Designing a minibinder against a DUF5615 domain-containing protein

A methionine on a helix of the target offered the binder a long, flexible, nonpolar side chain to pack against. The target was a DUF5615 domain-containing protein from Terriglobia, and the binder was a helical design of 67 residues.

Target sequence: MRARLLADADLRYGIVRGLRRREPTVDFQPSQRLIADGVEDPDVLALAAGLERVLVSHDFRTMPGHFYRFLEFRQSPGVILIPQMMPIGQAVEELQMAWACKEAEEFRNQITYLPL

Starting binder: MKIEDFNPEQRAKAGKAAEKLERALKEAGLSGEDISEEELTFALKLAVRSPDYFDKYLKLLLKEKAQ

Predicted structure:
């Protein structure tokens, strides 16, 4: 079973659109109303876990710490981190590799750093 | 990286991957008509980058096509 994805509020939308174009069957929920109202990192991790979605984010600075603390109390579908400065085309390619080559369980309770 | 930009070593890896893919499709009762040009291109790029990722992708791809 392939992972279901959730875009963090700050994830550049070109990444979501690019992956959907390359992989029409991907279940990638955009960050719109669910996250855009100022939900903080711990709350976004809880939201992703409740939806059974791997969170895709640019937040290298604070997400790892929040994620580790979250795991002390709950399991997570996982997090994928993409550098903010990575060109959109490269980000889509790296994310496609992660998504297409791994089952959902391979993301559980860990951070997958891109590039792979 | 585009397939047309492959150097000779990358072409050799892609060729071996294509043979492996064709054999795996045949063993599953499938053929090249069951995969898209984009799926084939992606698989060959994976093989050049990482045989491990290619093998993972091949396993999942065939599972989906056989259903």
């Amino acid at each position: 079973m392939r992972a279901r994805l959730l875009a963090d509020a700050d994830l550049r939308y070109g990444i979501v659109r690019g992956l959907r174009r390359r992989e029409p069957t991907v279940d990638f929920q955009p960050s719109q109303r669910l996250i855009a109202d100022g939900v903080e990192d711990p709350d976004v991790l809880a939201l992703a876990a409740g939806l059974e979605r791997v969170l895709v984010s640019h937040d290298f600075r604070t997400m790892p710490g929040h994620f580790y603390r979250f795991l002390e109390f709950r399991q997570s579908p996982g997090v994928i981190l993409i550098p903010q400065m990575m060109p959109i085309g490269q980000a889509v390619e790296e994310l496609q590799m992660a998504w297409a080559c791994k089952e959902a369980e391979e993301f559980r309770n860990q951070i997958t750093y891109l590039p792979l | 990286m585009k397939i047309e930009d492959f150097n000779p070593e990358q072409r050799a890896k892609a060729g071996k991957a294509a043979e492996k893919l064709e054999r795996a499709l045949k063993e599953a009762g499938l053929s090249g008509e069951d995969i898209s040009e984009e799926e084939l291109t992606f698989a060959l790029k994976l093989a050049v980058r990482s045989p491990d990722y290619f093998d993972k992708y091949l396993k999942l791809l065939l599972k989906e096509k056989a259903q």

That methionine, M97, lay with A100 and C101 in a nonpolar patch covered by the binder's F42, L46, Y53, Y57 and L60. Around it, binder R49, K56 and E64 formed salt bridges with target E94, E106 and R2, respectively. All structures and binding outcomes here were predicted by computer, and none was measured. Each mutant was compared with its parent, the best design up to that point.

Mutant 1. With R49V, the binder was predicted to bind the target much less strongly. R49, on the binder's second helix, had paired with target E94 while its long stem lay against M97. Valine has neither the charge nor the reach, which probably explains why the mutant found no reliable placement on the target.

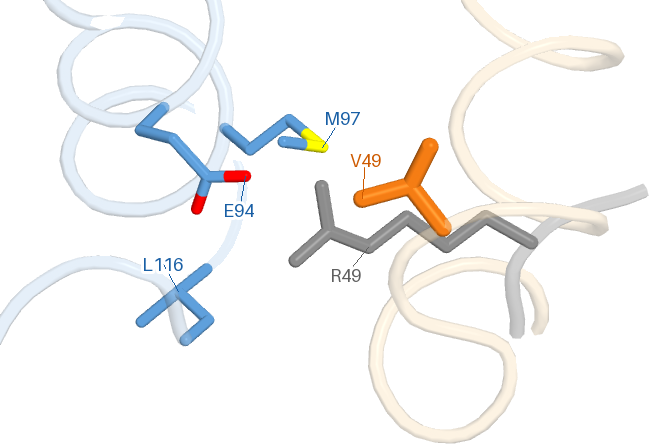
R49V beside target E94, M97 and L116, with the old side chain gray, the new one orange and target residues blue. Throughout, dashed lines are the polar contacts of just the one model drawn; the text counts only contacts that most of the models share.

Mutant 2. Computationally, the binder carrying Y53E, K56Y and L60F bound far less well than the parent. On the third helix, Y53 had covered target M97, C101 and L116, K56 had paired with E106, and L60 had rested against R2 and residues 101 to 103. The mutations put a charge on a nonpolar surface, removed a salt bridge and added bulk. No dependable complex emerged, and any of the three could have been responsible.

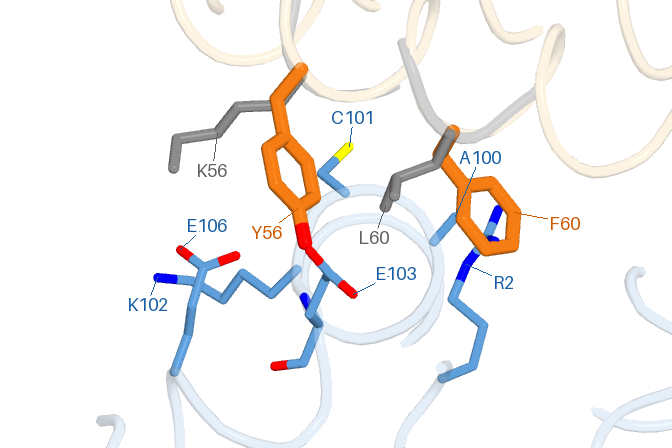
L60F and K56Y laid onto the parent's pose, near target R2, C101, K102 and E106.

Mutant 3. Predicted binding after F42Y and Y57F was much weaker. Binder F42 had lain across target Q96, M97 and A100, and Y57 against A100. One ring gained a hydroxyl and the other lost one, yet the binder's position became uncertain. Even conservative exchanges can be costly, although this pair did not reveal which one mattered.

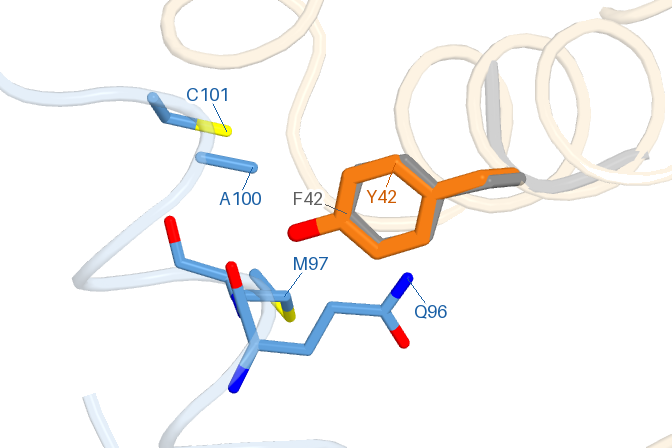
F42Y laid onto the parent's pose, near target Q96, M97, A100 and C101.

Mutant 4. Bearing P51K, the binder was expected to bind with about the same strength. Neither proline nor lysine at this third-helix position made a lasting contact with the target, consistent with the lack of effect. The parent was retained.

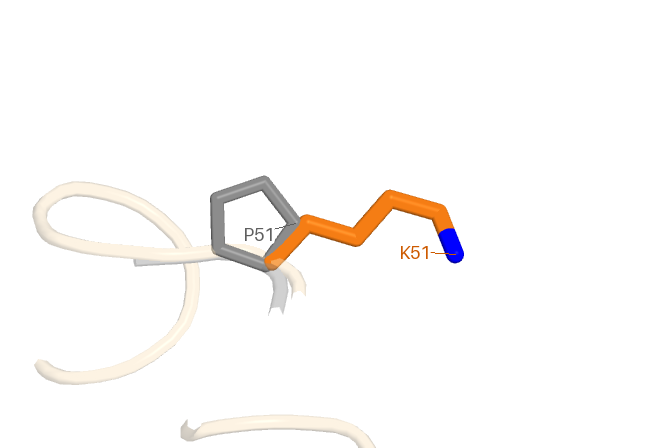
P51K, with no target residue near enough to be shown.

Mutant 5. The mutation E22K was predicted to make the binder bind more strongly. Binder position 22 lay on the first helix and stayed clear of the target with either side chain, so contacts did not explain the gain. The charge reversal may have acted on the binder's own fold or on longer-range electrostatics. This mutant became the parent.

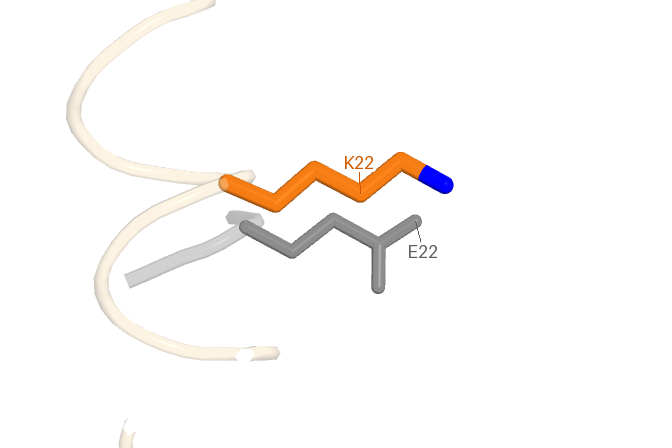
Binder mutation E22K, with no target residue near enough to be shown.

Mutant 6. In the computed comparison, the binder carrying Y57I fell far behind the parent. Y57 had packed against target A100, and with isoleucine there was no convincing bound arrangement. Alanine's tiny side chain leaves room for a broad ring to lie close to the helix, and a shorter, branched residue probably could not fill that space.

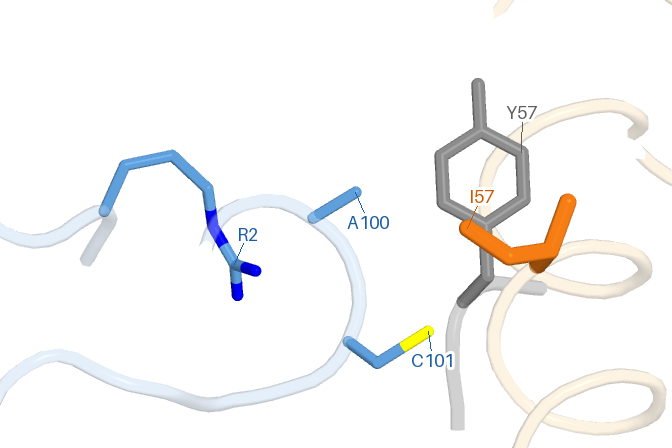
Y57I near target R2, A100 and C101.

Mutant 7. Modelled binding after R49Q and Y53F was weaker. Binder F53 kept the tyrosine's contacts with target M97, C101 and L116, whereas Q49 lost both the bridge to E94 and the packing on M97. That made the loss of arginine the likelier cause, though the missing hydroxyl at 53 was not tested alone.

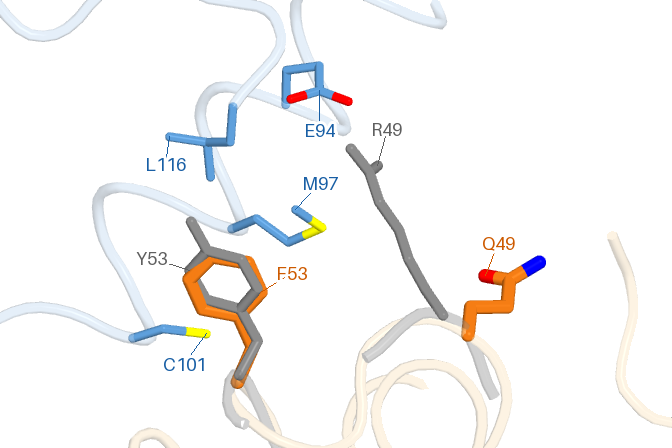
Y53F and R49Q near target E94, M97, C101 and L116.

Mutant 8. Bearing F42W and L60Y, the binder was predicted to bind far less strongly. In this parent, F42 had touched target Q96 and A100, while L60 had sat by R2 and residues 101 to 103. Both side chains grew, and the binder no longer settled reliably on the site. Crowding was plausible, but could not be assigned to either position.

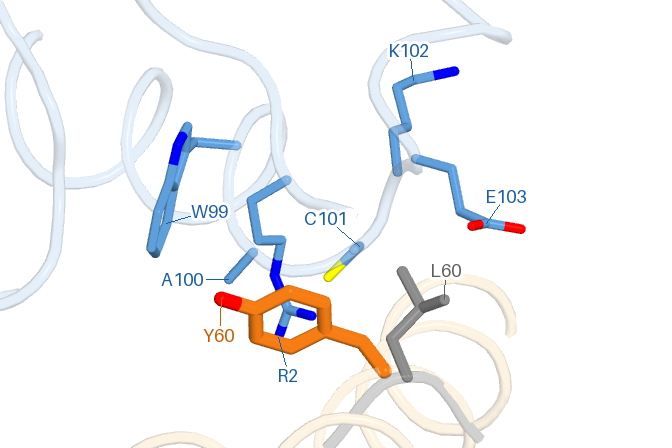
L60Y laid onto the parent's pose, near target R2, W99, A100 and C101.

Mutant 9. With E64R, the binder was expected to bind about as strongly as before. Binder E64 had paired with target R2; the arginine paired with E23 instead, and the binder shifted. Its E38 formed a bridge to target R22, its K45 formed one to E93, and F42 reached E93. Meanwhile F42 and Y57 left target A100, and K56 lost E106. Gains and losses apparently balanced, and the parent stayed.

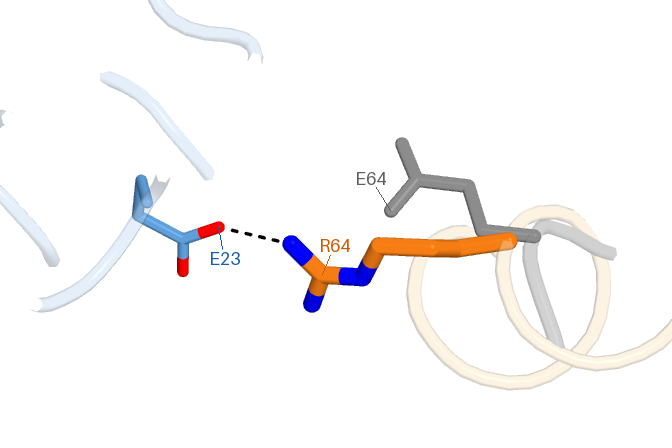
E64R beside target E23, with the parent laid onto the mutant's pose.

Mutant 10. Computationally, the binder carrying R11F compared unfavorably with the parent. Position 11, on the binder's first helix, had no persistent contact with the target before or after. Trading a charge for an aromatic ring may have affected the binder itself, but the interface offered no explanation.

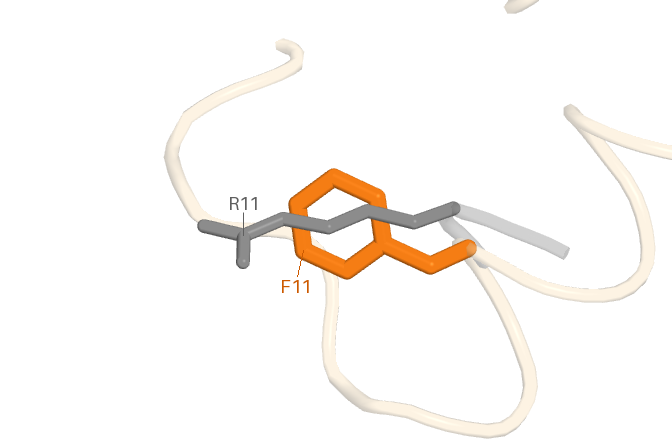
R11F, with no target residue near enough to be shown.

Mutant 11. Predicted binding after F42Y, R49K and E64Y was much weaker. The mutations altered the binder's ring on target Q96 and A100, shortened the partner of E94 and removed the charge facing R2. Lysine kept the positive charge at 49, though without arginine's broad hydrogen-bonding tip. The complex was too uncertain to show which change did the harm.

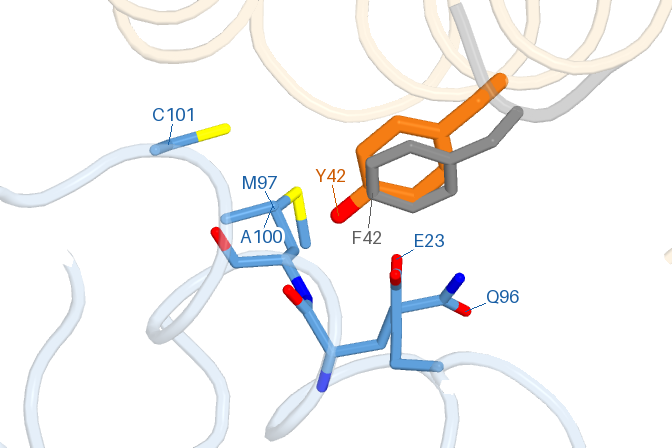
F42Y near target Q96, M97, A100 and C101.

Mutant 12. Bearing F42G, the binder was predicted to bind much less strongly, and it had no well-defined position on the target. Glycine removed the ring that had covered target Q96 and A100, and it also tends to destabilize helices. Either effect could have contributed, and this single mutation showed how much the design depended on position 42.

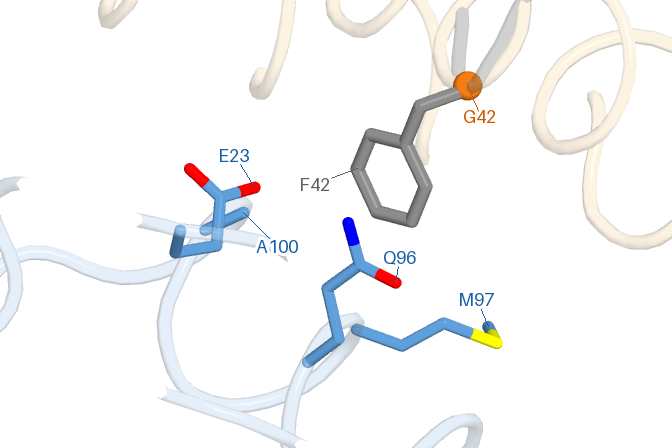
F42G laid onto the parent's pose, near target Q96, M97 and A100.

Mutant 13. Together, K56I, Y57W and L61W were predicted to weaken binding. Binder I56 still touched target C101 but could not pair with E106, and W57 stayed on A100. W61 lost the leucine's glancing contact with target R2, and binder Y53 came away from L116. The larger rings found no new partners, which perhaps left those losses uncompensated.

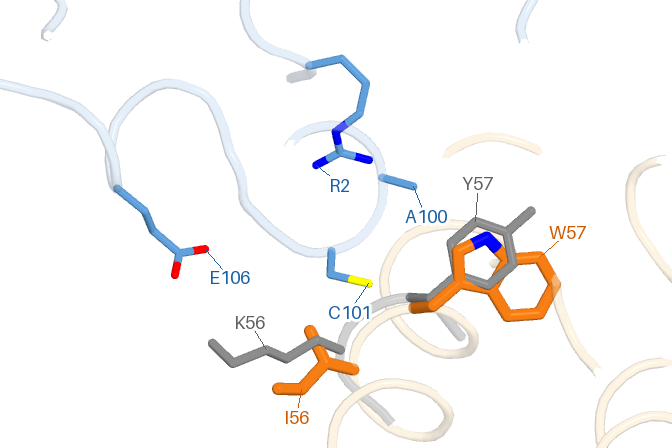
Y57W and K56I near target R2, A100, C101 and E106.

Mutant 14. Computationally, the binder carrying R11F, L60Y and E64R bound better than the parent, and it became the new parent. The binder shifted on the site. Its Y60 kept the leucine's contact with target R2, exchanged residues 101 to 103 for E23, W99 and A100, and hydrogen-bonded to E23. R64 also paired with E23, while F11 stayed off the target. Binder E38 and K45 gained bridges to target R21 and E93, and R49 hydrogen-bonded to the backbone of L116. In return, F42 left target A100, L46 left C101 and K56 lost E106. None of these mutations had helped in earlier mutants, so the gain probably arose from their combination, perhaps because the shift favored by R64 made room for the tyrosine.

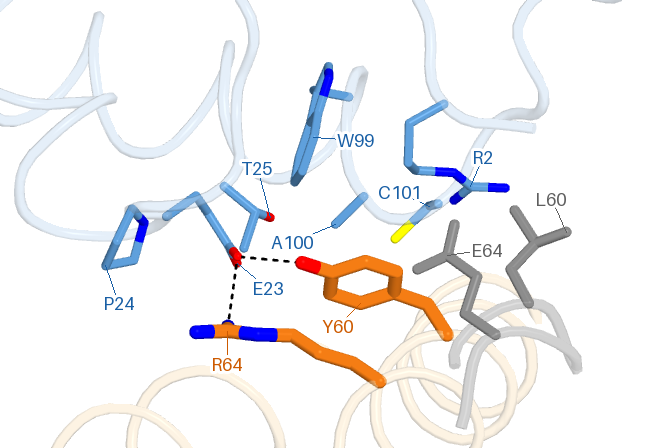
L60Y and E64R near target R2, E23, W99 and A100.

Mutant 15. Modelled binding after F42Y, K56L and Y60L was much weaker, with no trustworthy placement. Binder F42 had covered target E93, Q96 and M97, K56 had touched C101, and Y60 had hydrogen-bonded to E23, which leucine cannot do. Every mutant containing F42Y had fared badly, casting suspicion on that hydroxyl, but it was never tested by itself.

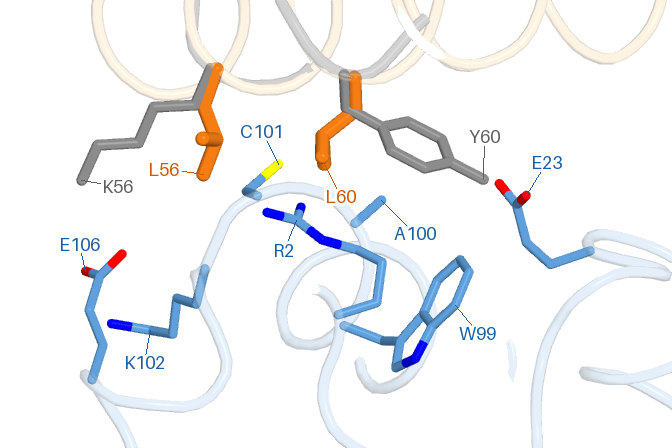
Y60L and K56L laid onto the parent's pose, near target R2, E23, W99, C101 and E106.

Mutant 16. Bearing R49E, the binder was expected to bind far less strongly. The arginine had engaged target E94, M97 and the backbone of L116, and glutamate held none of them. A negative charge was presumably repelled by E94, in keeping with the poor showing of the other replacements for this arginine.

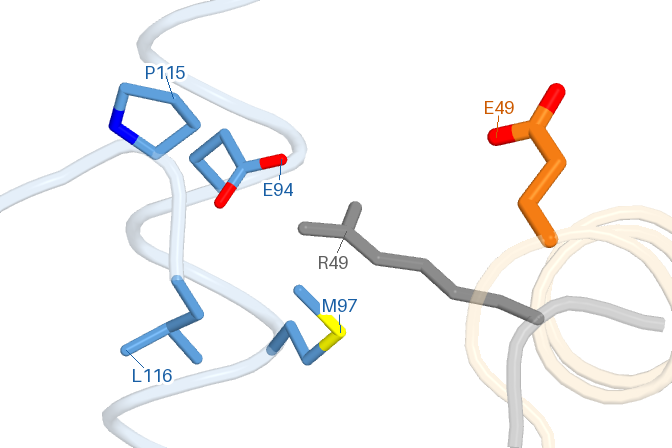
R49E near target E94, M97, P115 and L116.

Mutant 17. With L46I and P51K, the binder was predicted to bind more strongly. Binder I46 packed on target M97 as leucine had, and K51 remained off the interface. Binder Y53 gained target K102 and K56 recovered its bridge to E106, while R49 lost its hydrogen bond to L116. P51K had been neutral in an earlier parent, hinting at a subtle repacking by isoleucine, but L46I was not tested alone. Both mutations were kept.

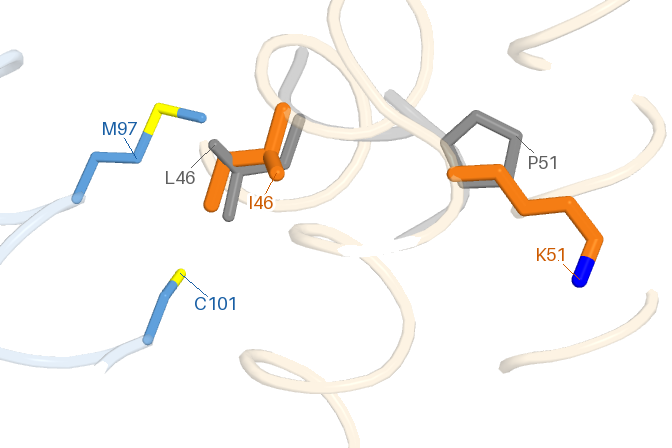
L46I and P51K, with target M97 and C101 shown.

Mutant 17 was the best design overall, with a confidently modelled interface and predicted binding far stronger than at the start. It carried R11F, E22K, L46I, P51K, L60Y and E64R.

Final binder: MKIEDFNPEQFAKAGKAAEKLKRALKEAGLSGEDISEEELTFALKIAVRSKDYFDKYLKYLLKRKAQ

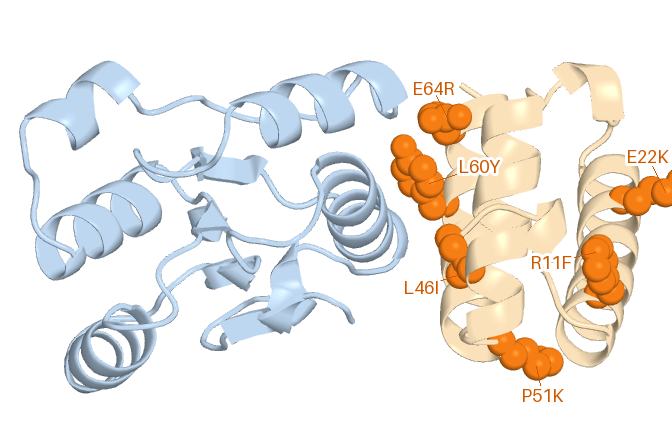
The final complex, with the target pale blue, the binder pale orange and side chains that differ from the start as orange spheres.

The predictions favored a close nonpolar cover over target M97, A100 and C101. The binder supplied it with phenylalanine at 42, isoleucine at 46 and tyrosines at 53 and 57. Tyrosine at 60, introduced along with R64 and F11, extended that cover to target W99 and offered a hydroxyl to E23. Around the edge they favored complementary charges: above all binder R49 against target E94, accompanied by K45 against E93, K56 against E106, and E38 against R21 and R22.

The predictions argued against a short or acidic residue at binder position 49, glycine at 42 and isoleucine at 57. Larger rings at 42 and uncharged residues at 56 also looked unpromising, although those were tested only alongside other mutations.